Designing a minibinder against a ketopantoate reductase domain

The target was a ketopantoate reductase N-terminal domain-containing protein from Pseudomonadota.

Target sequence: MSKKIAVLGAGAIGSMISADLTEAGLDVTVIDQWPAQVEAMKANGLHIQFRDAELRIKARALHLCELASSNLMFDIVFLAVKGNDHRWLTEFIKPYLKSDGVLVGTQNGMNDDSIASIIGRERTIGCSMELSGEIFTPGLVQRNTSRSHT

Starting binder sequence: MDRLIRRLSREMGAKSFIKGLIIGYAAVYSIDPTEGLYERIRRLAEEELERNGDEDVRRILEILERMRRR

Predicted starting complex, target first:
């Protein structure tokens, strides 16, 4: 049985992670609090434009409220949200993280300590990421680098 | 989850998008080792090594190679 991965946050970082993992053949669910983004992903998938290419990825996209009825439990969660949302979204996703699952934070080390206080240090992996990408239209991520660079 | 990947993520203090992706994807690979993910990590890591020779990235590749051969 393949492992289940959640990407919580469909901003520029979360969209890139979702596209990469989905393209790699993994079982990815994308969850976001911005309704227009979720509806765009449900209707048309995730669209990423690079300088020299474009990518369209079919993604399982959910609103936050849809998790309660989904019966999904995750082996890995990427927490790809803004800093002021980290704590409450970690609390929000915690019931959907399997007991042996891990949460990967994408912000700086101070947010990693917050996350660890909620789910435990042993279940937390910190990956500080700085983004160069933009979302001007729901469902479309624009990158100013080549596809091969990523 | 491989303890080496957890330890490296804390020690590296990944401050770039690419290093962050490499660490996170390696964590996924340690749980669900697929060829597609390996290739994506390898490409990211090789590009980063060409750019700056980052020792932490090299160590992650070594860990991934050991996992892949098992």
């Amino acid at each position: 049985m393949s492992k289940k991965i959640a990407v919580l946050g469909a901003g520029a970082i979360g969209s890139m992670i979702s596209a990469d993992l989905t393209e790699a053949g993994l079982d990815v669910t994308v969850i976001d609090q911005w309704p227009a983004q979720v509806e765009a992903m449900k209707a048309n998938g995730l669209h990423i434009q690079f300088r020299d290419a474009e990518l369209r990825i079919k993604a399982r996209a959910l609103h936050l409220c849809e998790l309660a009825s989904s019966n999904l439990m995750f082996d890995i969660v990427f927490l790809a949200v803004k800093g002021n949302d980290h704590r409450w979204l970690t609390e929000f996703i915690k019931p959907y993280l399997k007991s042996d699952g891990v949460l990967v934070g994408t912000q700086n080390g101070m947010n990693d300590d917050s996350i660890a206080s909620i789910i435990g240090r042993e279940r937390t992996i910190g990956c500080s990421m700085e983004l160069s990408g933009e979302i001007f239209t729901p469902g479309l991520v624009q990158r100013n680098t080549s596809r091969s660079h990523t | 989850m491989d303890r080496l990947i957890r330890r490296l993520s804390r020690e590296m203090g990944a401050k770039s998008f690419i290093k962050g992706l490499i660490i996170g994807y390696a964590a996924v690979y340690s749980i669900d080792p697929t060829e597609g993910l390996y290739e994506r990590i390898r490409r990211l890591a090789e590009e980063e090594l060409e750019r700056n020779g980052d020792e932490d990235v090299r160590r992650i590749l070594e860990i991934l190679e050991r996992m892949r051969r098992r």

The structures and binding effects described here, however plausible, were computed and not measured.

1. It would seem that swapping Arg6 to Leu, Tyr25 to Pro and Glu47 to Asp left predicted affinity far below that of the starting binder, the first parent sequence. Tyr25 had rested against target Ile17, Asp20 and Leu21 and hydrogen-bonded to Asp20, while Arg6 had bonded to the backbone of target Glu122. The mutant could not be placed reliably. Proline may have disrupted the binder's second helix, though its effect was not isolated.

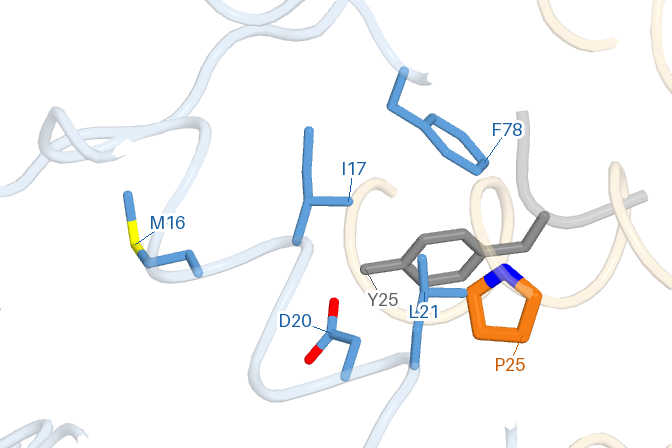
Tyr25 to Pro, with the old side chain gray, the new one orange, and target residues including Ile17, Asp20 and Leu21 blue. These views use one predicted model apiece and draw its polar contacts as dashes; the description keeps to bonds found in a majority of the models.

2. The predicted effect of Asp32 to Thr and Arg40 to Tyr on binding was strongly detrimental. In the third helix, tyrosine replaced a salt bridge to target Asp20 with a hydrogen bond. In the preceding loop, threonine still touched target Lys3 but lost target Leu26, as did binder Leu37. Losing either the charge pair or the packing could have been responsible.

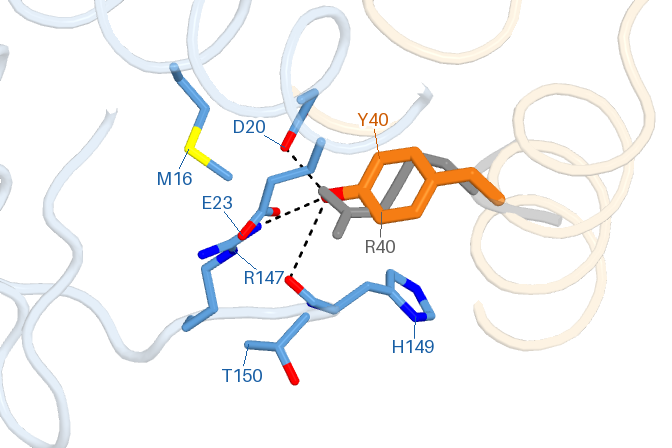
Arg40 to Tyr, with target Asp20, Glu23 and Arg147.

3. With Ile23 to Leu and Thr34 to Val, predicted affinity improved over the parent sequence. Position 23, in the second helix, kept its contact with target Cys127. Valine in the loop settled against target Leu26, which threonine had only grazed, suggesting that a methyl suited this nonpolar spot better than a hydroxyl. Binder Asp32 also gained a hydrogen bond to the backbone of target Lys3, and binder Leu37 reached target Leu21. Both swaps were carried forward.

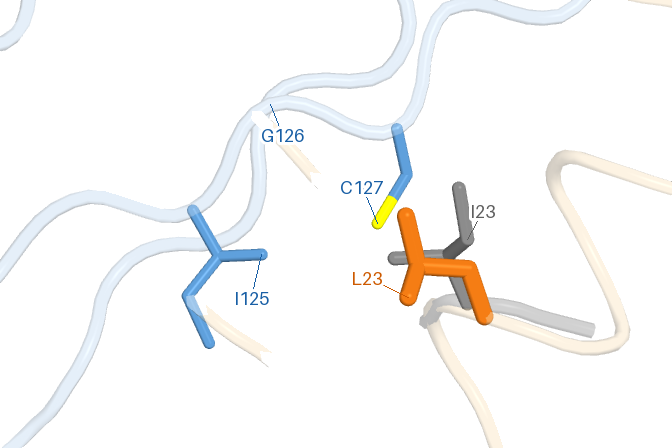
Ile23 to Leu, beside target Ile125, Gly126 and Cys127.

4. For Leu37 to Asp and Arg51 to Glu, both in the third helix, modelled binding deteriorated sharply relative to the parent sequence. Leu37 had nestled against target Leu21 and Leu26, whereas Arg51 had no consistent partner. No dependable arrangement emerged for the mutant, plausibly because burying a carboxylate between leucines is costly.

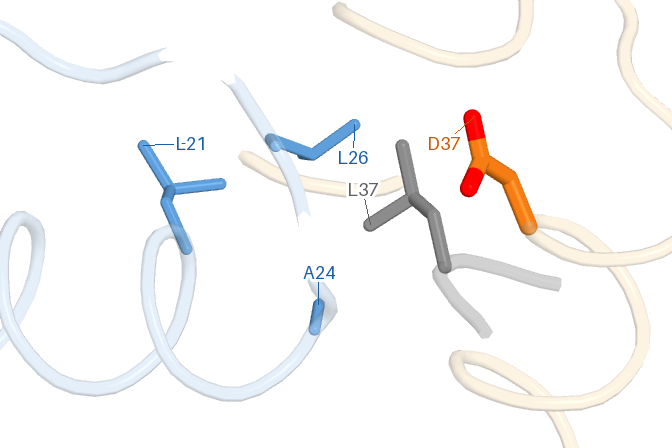
Leu37 to Asp, near target Leu21, Ala24 and Leu26.

5. The mutant with Ser9 to Glu and Ile31 to Ser was expected to bind far less strongly. Ser9, in the first helix, had hydrogen-bonded to the backbone of target Gly126, and Ile31, ending the second, had leaned on target Lys3 and Ile76. The new placement was uncertain, so the added charge and the lost nonpolar surface both remained possible causes.

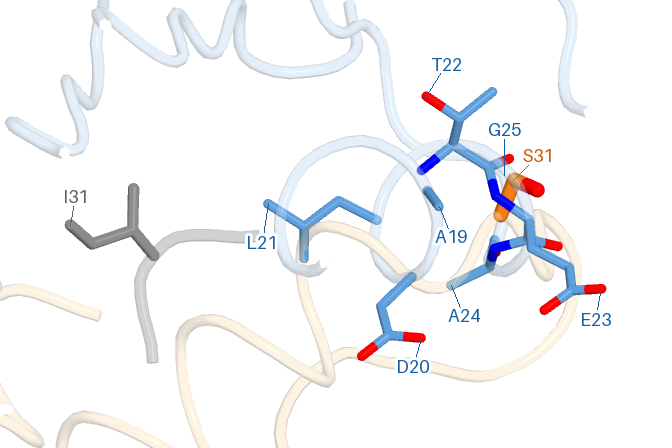
Ile31 to Ser, with the mutant laid onto the earlier pose and target Ala19 through Gly25 drawn.

6. When Arg6 to Lys and Ser9 to Gln were introduced, the modelled complex was weaker. Lysine exchanged a hydrogen bond to the backbone of target Glu122 for a salt bridge with that residue. Glutamine kept the bond to target Gly126 and added contact with target Ile125. These apparently reasonable contacts did not explain the decline.

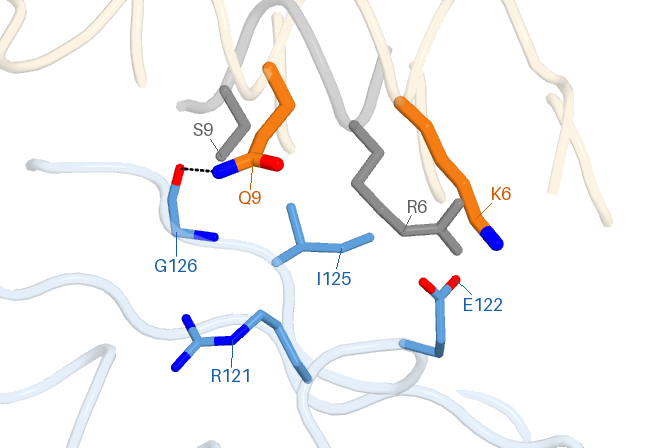
Arg6 to Lys and Ser9 to Gln, with target Arg121, Glu122, Ile125 and Gly126.

7. It would seem that Ile31 to Leu, Val34 to Ala and Arg51 to Pro left computed affinity lower. Leu31 retained target Ile76 but lost target Lys3, and the smaller Ala34 still met target Leu26. Position 51 had no stable partner before or after, although proline could have strained the third helix. Any of the three might have contributed.

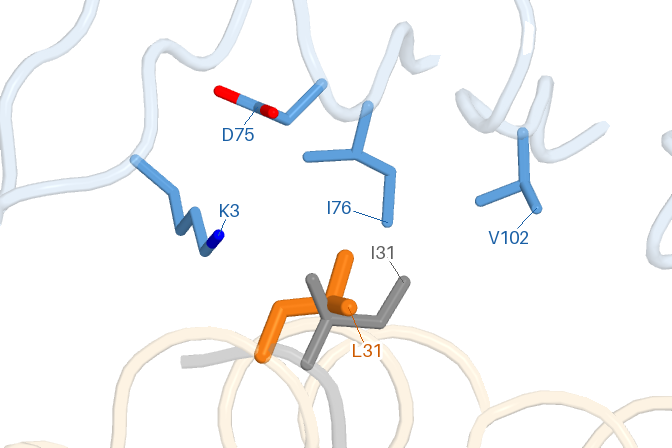
Ile31 to Leu, among target Lys3, Asp75, Ile76 and Val102.

8. The computed effect of Arg6 to Trp and Phe17 to Tyr on binding was favorable. Tryptophan lay against target Arg121 and Glu122, replacing the backbone hydrogen bond at Glu122 with bonds to the backbone of target Arg121 and Thr124. In the second helix, Tyr17 kept target Met129, Leu131 and Thr150 but lost Met16. Binder Arg10 came against the like-charged target Arg121, and binder Ser9 lost its hydrogen bond. The broad indole surface may have outweighed these costs, but neither swap was tested alone. Both entered the parent sequence.

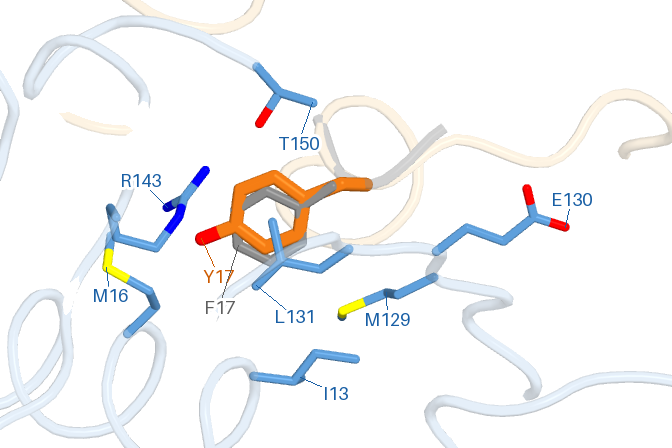
Phe17 to Tyr, with target Met16, Met129, Leu131 and Thr150.

9. With Ser9 to Thr, Tyr17 to Val and Gly20 to Trp, predicted affinity diminished greatly. Position 9 stayed peripheral, but valine lost the ring's contacts with target Met129, Leu131 and Thr150. Trp20, in the second helix, reached target Ile17, Phe78, Cys127 and Met129, among others, and bonded to the backbone of target Gly105. The binder shifted, and its Trp6 left target Arg121 and Glu122. The added bulk may have won local contacts at the expense of overall fit.

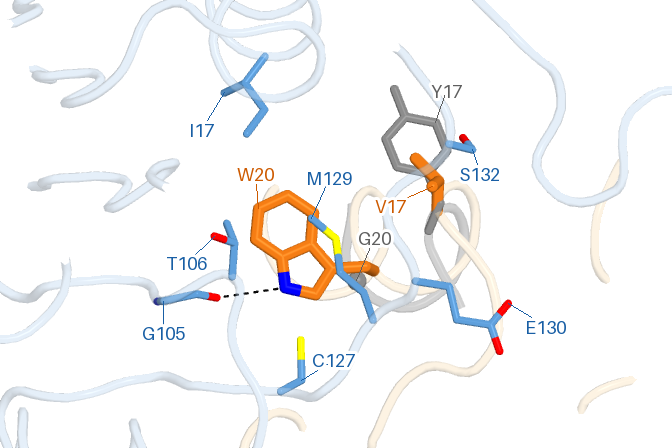
Gly20 to Trp and Tyr17 to Val, with target Ile17, Gly105, Cys127 and Met129.

10. For Ala14 to Val and Ile22 to Leu, modelled binding persisted essentially unchanged. Neither position, one in a loop and the other in the second helix, engaged the target steadily before or after. The parent sequence was kept.

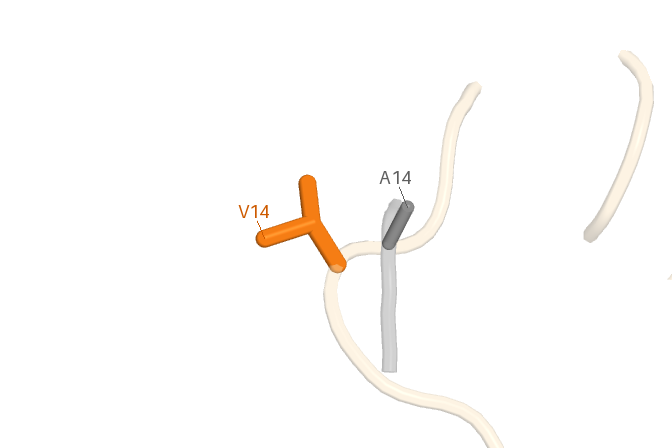
Ala14 to Val, with no target residue near enough to draw.

11. The mutant with Ile22 to Leu, Ala26 to Leu and Ala27 to Val was predicted to bind more strongly. Of these second-helix residues, only Val27 made steady contact, pressing on target Ile125 where alanine had hardly reached. Binder Ser9 also met target Ile125, while binder Trp6 lost its hydrogen bonds and Arg10 no longer held its charge close to target Arg121. Better coverage of Ile125 was a plausible cause, though an indirect effect of the leucines could not be excluded. All three swaps were carried forward.

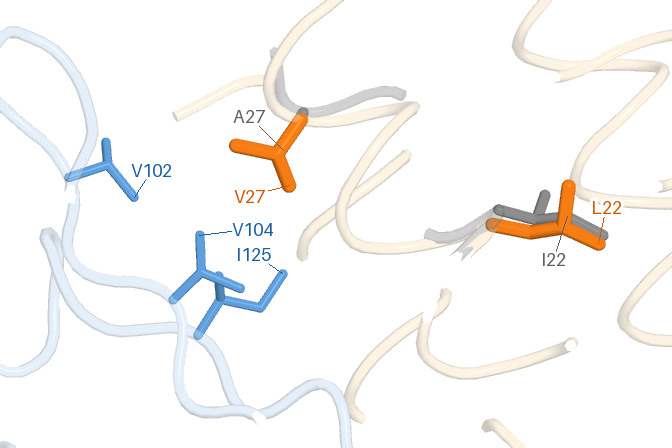
Ala27 to Val and Ile22 to Leu, with target Val102, Val104 and Ile125.

12. When Gly13 to Lys and Ala14 to Val were introduced, the predicted complex was about as tight as before. Both loop positions remained without a lasting target contact, which probably explained their tolerance. Neither swap was adopted.

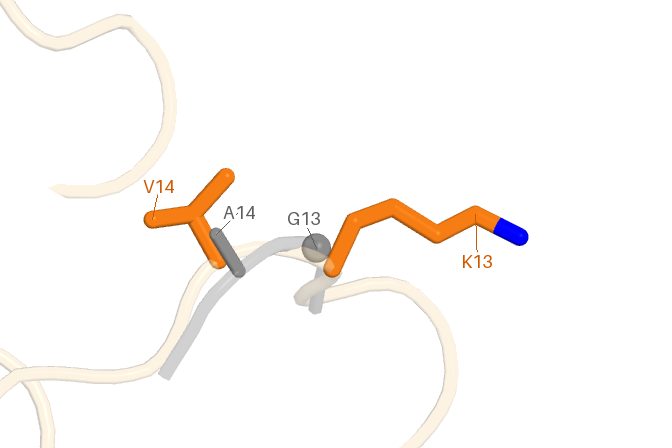
Gly13 to Lys and Ala14 to Val, with no target residue in drawing range.

13. It would seem that Gly24 to Ile and Leu37 to Glu left predicted affinity far lower. Gly24, in the second helix, had skimmed target Phe78, Val104 and Cys127, and Leu37 had covered target Leu21 and Leu26. The binder took a different pose in which neither new residue held the target. Crowding at position 24, an acid again facing leucines, or both could have displaced it.

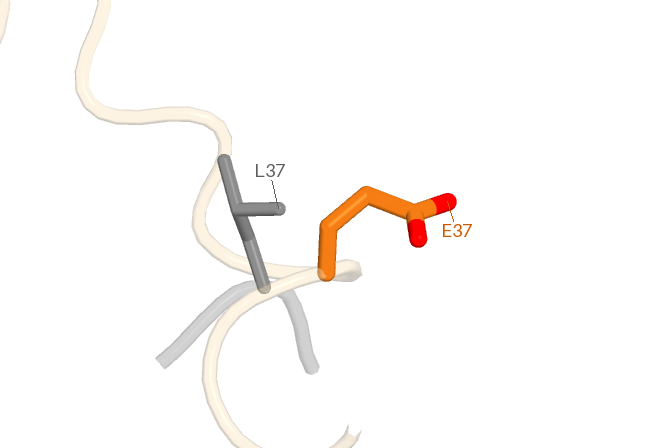
Leu37 to Glu, with the old binder laid onto the new pose and no target residue close enough to draw.

14. The modelled effect of Gly20 to Tyr and Arg40 to Gln on binding was severely detrimental. Tyrosine reached target Ile13, Ile17, Val104, Cys127 and Met129, among others, but binder Leu21 lost target Met129 and binder Leu23 lost target Cys127. Glutamine touched target Asp20 without the salt bridge. The ring seemed to compete with its neighbors, though this could not be separated from the loss of charge.

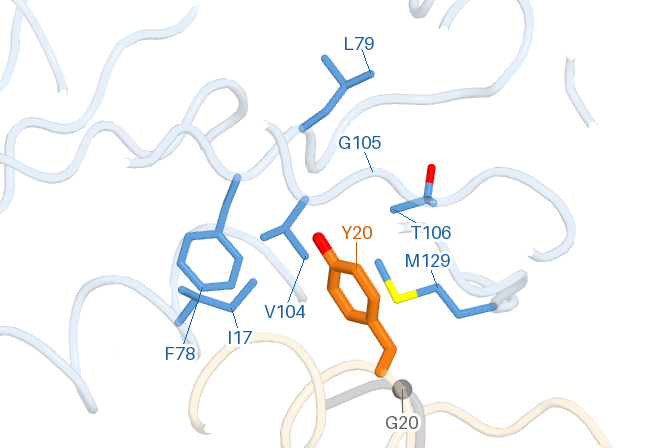
Gly20 to Tyr, among target Ile17, Phe78, Val104 and Met129.

15. With Met1 to Ile and Leu23 to Val, computed affinity diminished versus the parent sequence. The terminal isoleucine kept target Val102 and Ile125 and added Arg123 and Thr124. The shorter Val23 held target Cys127 but no longer reached Ile125, a loss that may have outweighed the new contacts at the terminus.

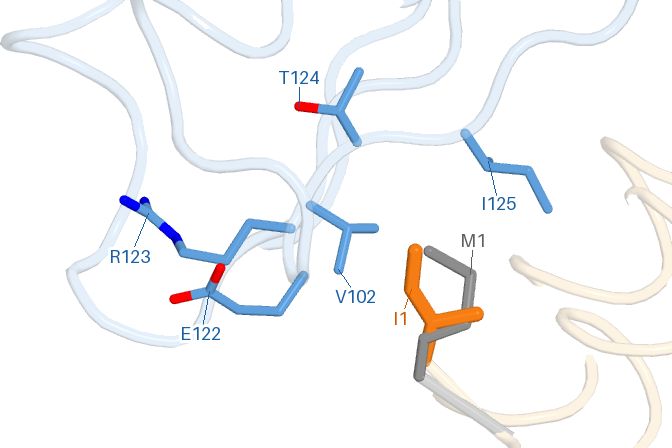
Met1 to Ile, with target Val102, Arg123, Thr124 and Ile125.

16. For Ser16 to Thr, Leu44 to Met and Leu49 to Ile, predicted binding stayed much the same. Thr16, in a loop, only brushed target Ser128. In the third helix, Met44 grazed target Thr150 and position 49 remained unengaged. Binder Ile31 and Leu37 gained target Val102 and Ala24, respectively, without evident benefit, and the parent sequence stood.

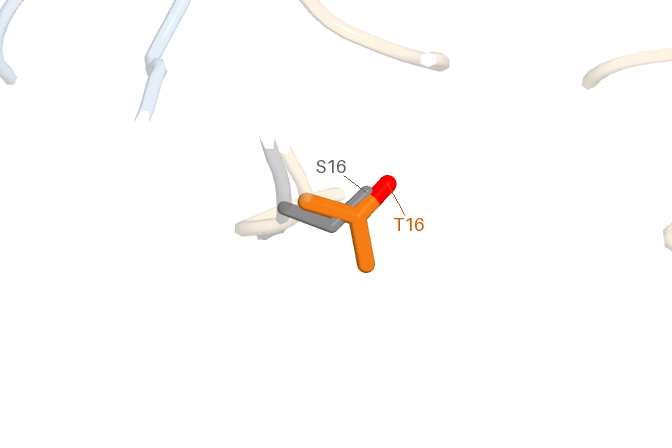
Ser16 to Thr, with no target residue near enough to show.

The best design was mutant 11, predicted to bind far better than the start, with a confidently modelled interface. It carried Arg6 to Trp, Phe17 to Tyr, Ile22 to Leu, Ile23 to Leu, Ala26 to Leu, Ala27 to Val and Thr34 to Val.

Final binder sequence: MDRLIWRLSREMGAKSYIKGLLLGYLVVYSIDPVEGLYERIRRLAEEELERNGDEDVRRILEILERMRRR

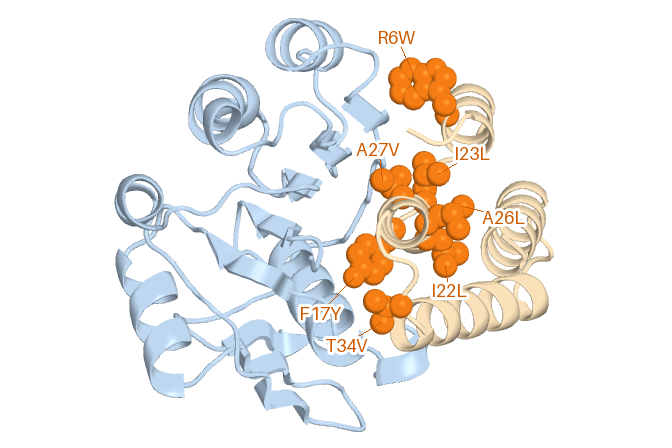
The whole final complex, with the target pale blue, the binder pale orange and side chains that differ from the start as orange spheres.

The predictions favored broad, mostly nonpolar coverage of this target. Binder Met1, Trp6, Ser9, Leu23 and Val27 gathered around target Ile125, and an aromatic ring at binder position 17 covered target Met129 and Leu131. Binder Val28 and Ile31 met target Ile76, while binder Val34 and Leu37 met target Leu26. Target Asp20 provided a polar anchor, taking a hydrogen bond from binder Tyr25 and a salt bridge from binder Arg40.

Because the swaps came in groups, the cautions remained inferences. The predictions disfavored bulk in place of binder Gly20 or Gly24, acids at position 37, loss of the positive charge at 40, smaller side chains at 17, 23 or 31, and proline within helices. They leaned toward modest nonpolar additions that preserved the fit of the second helix.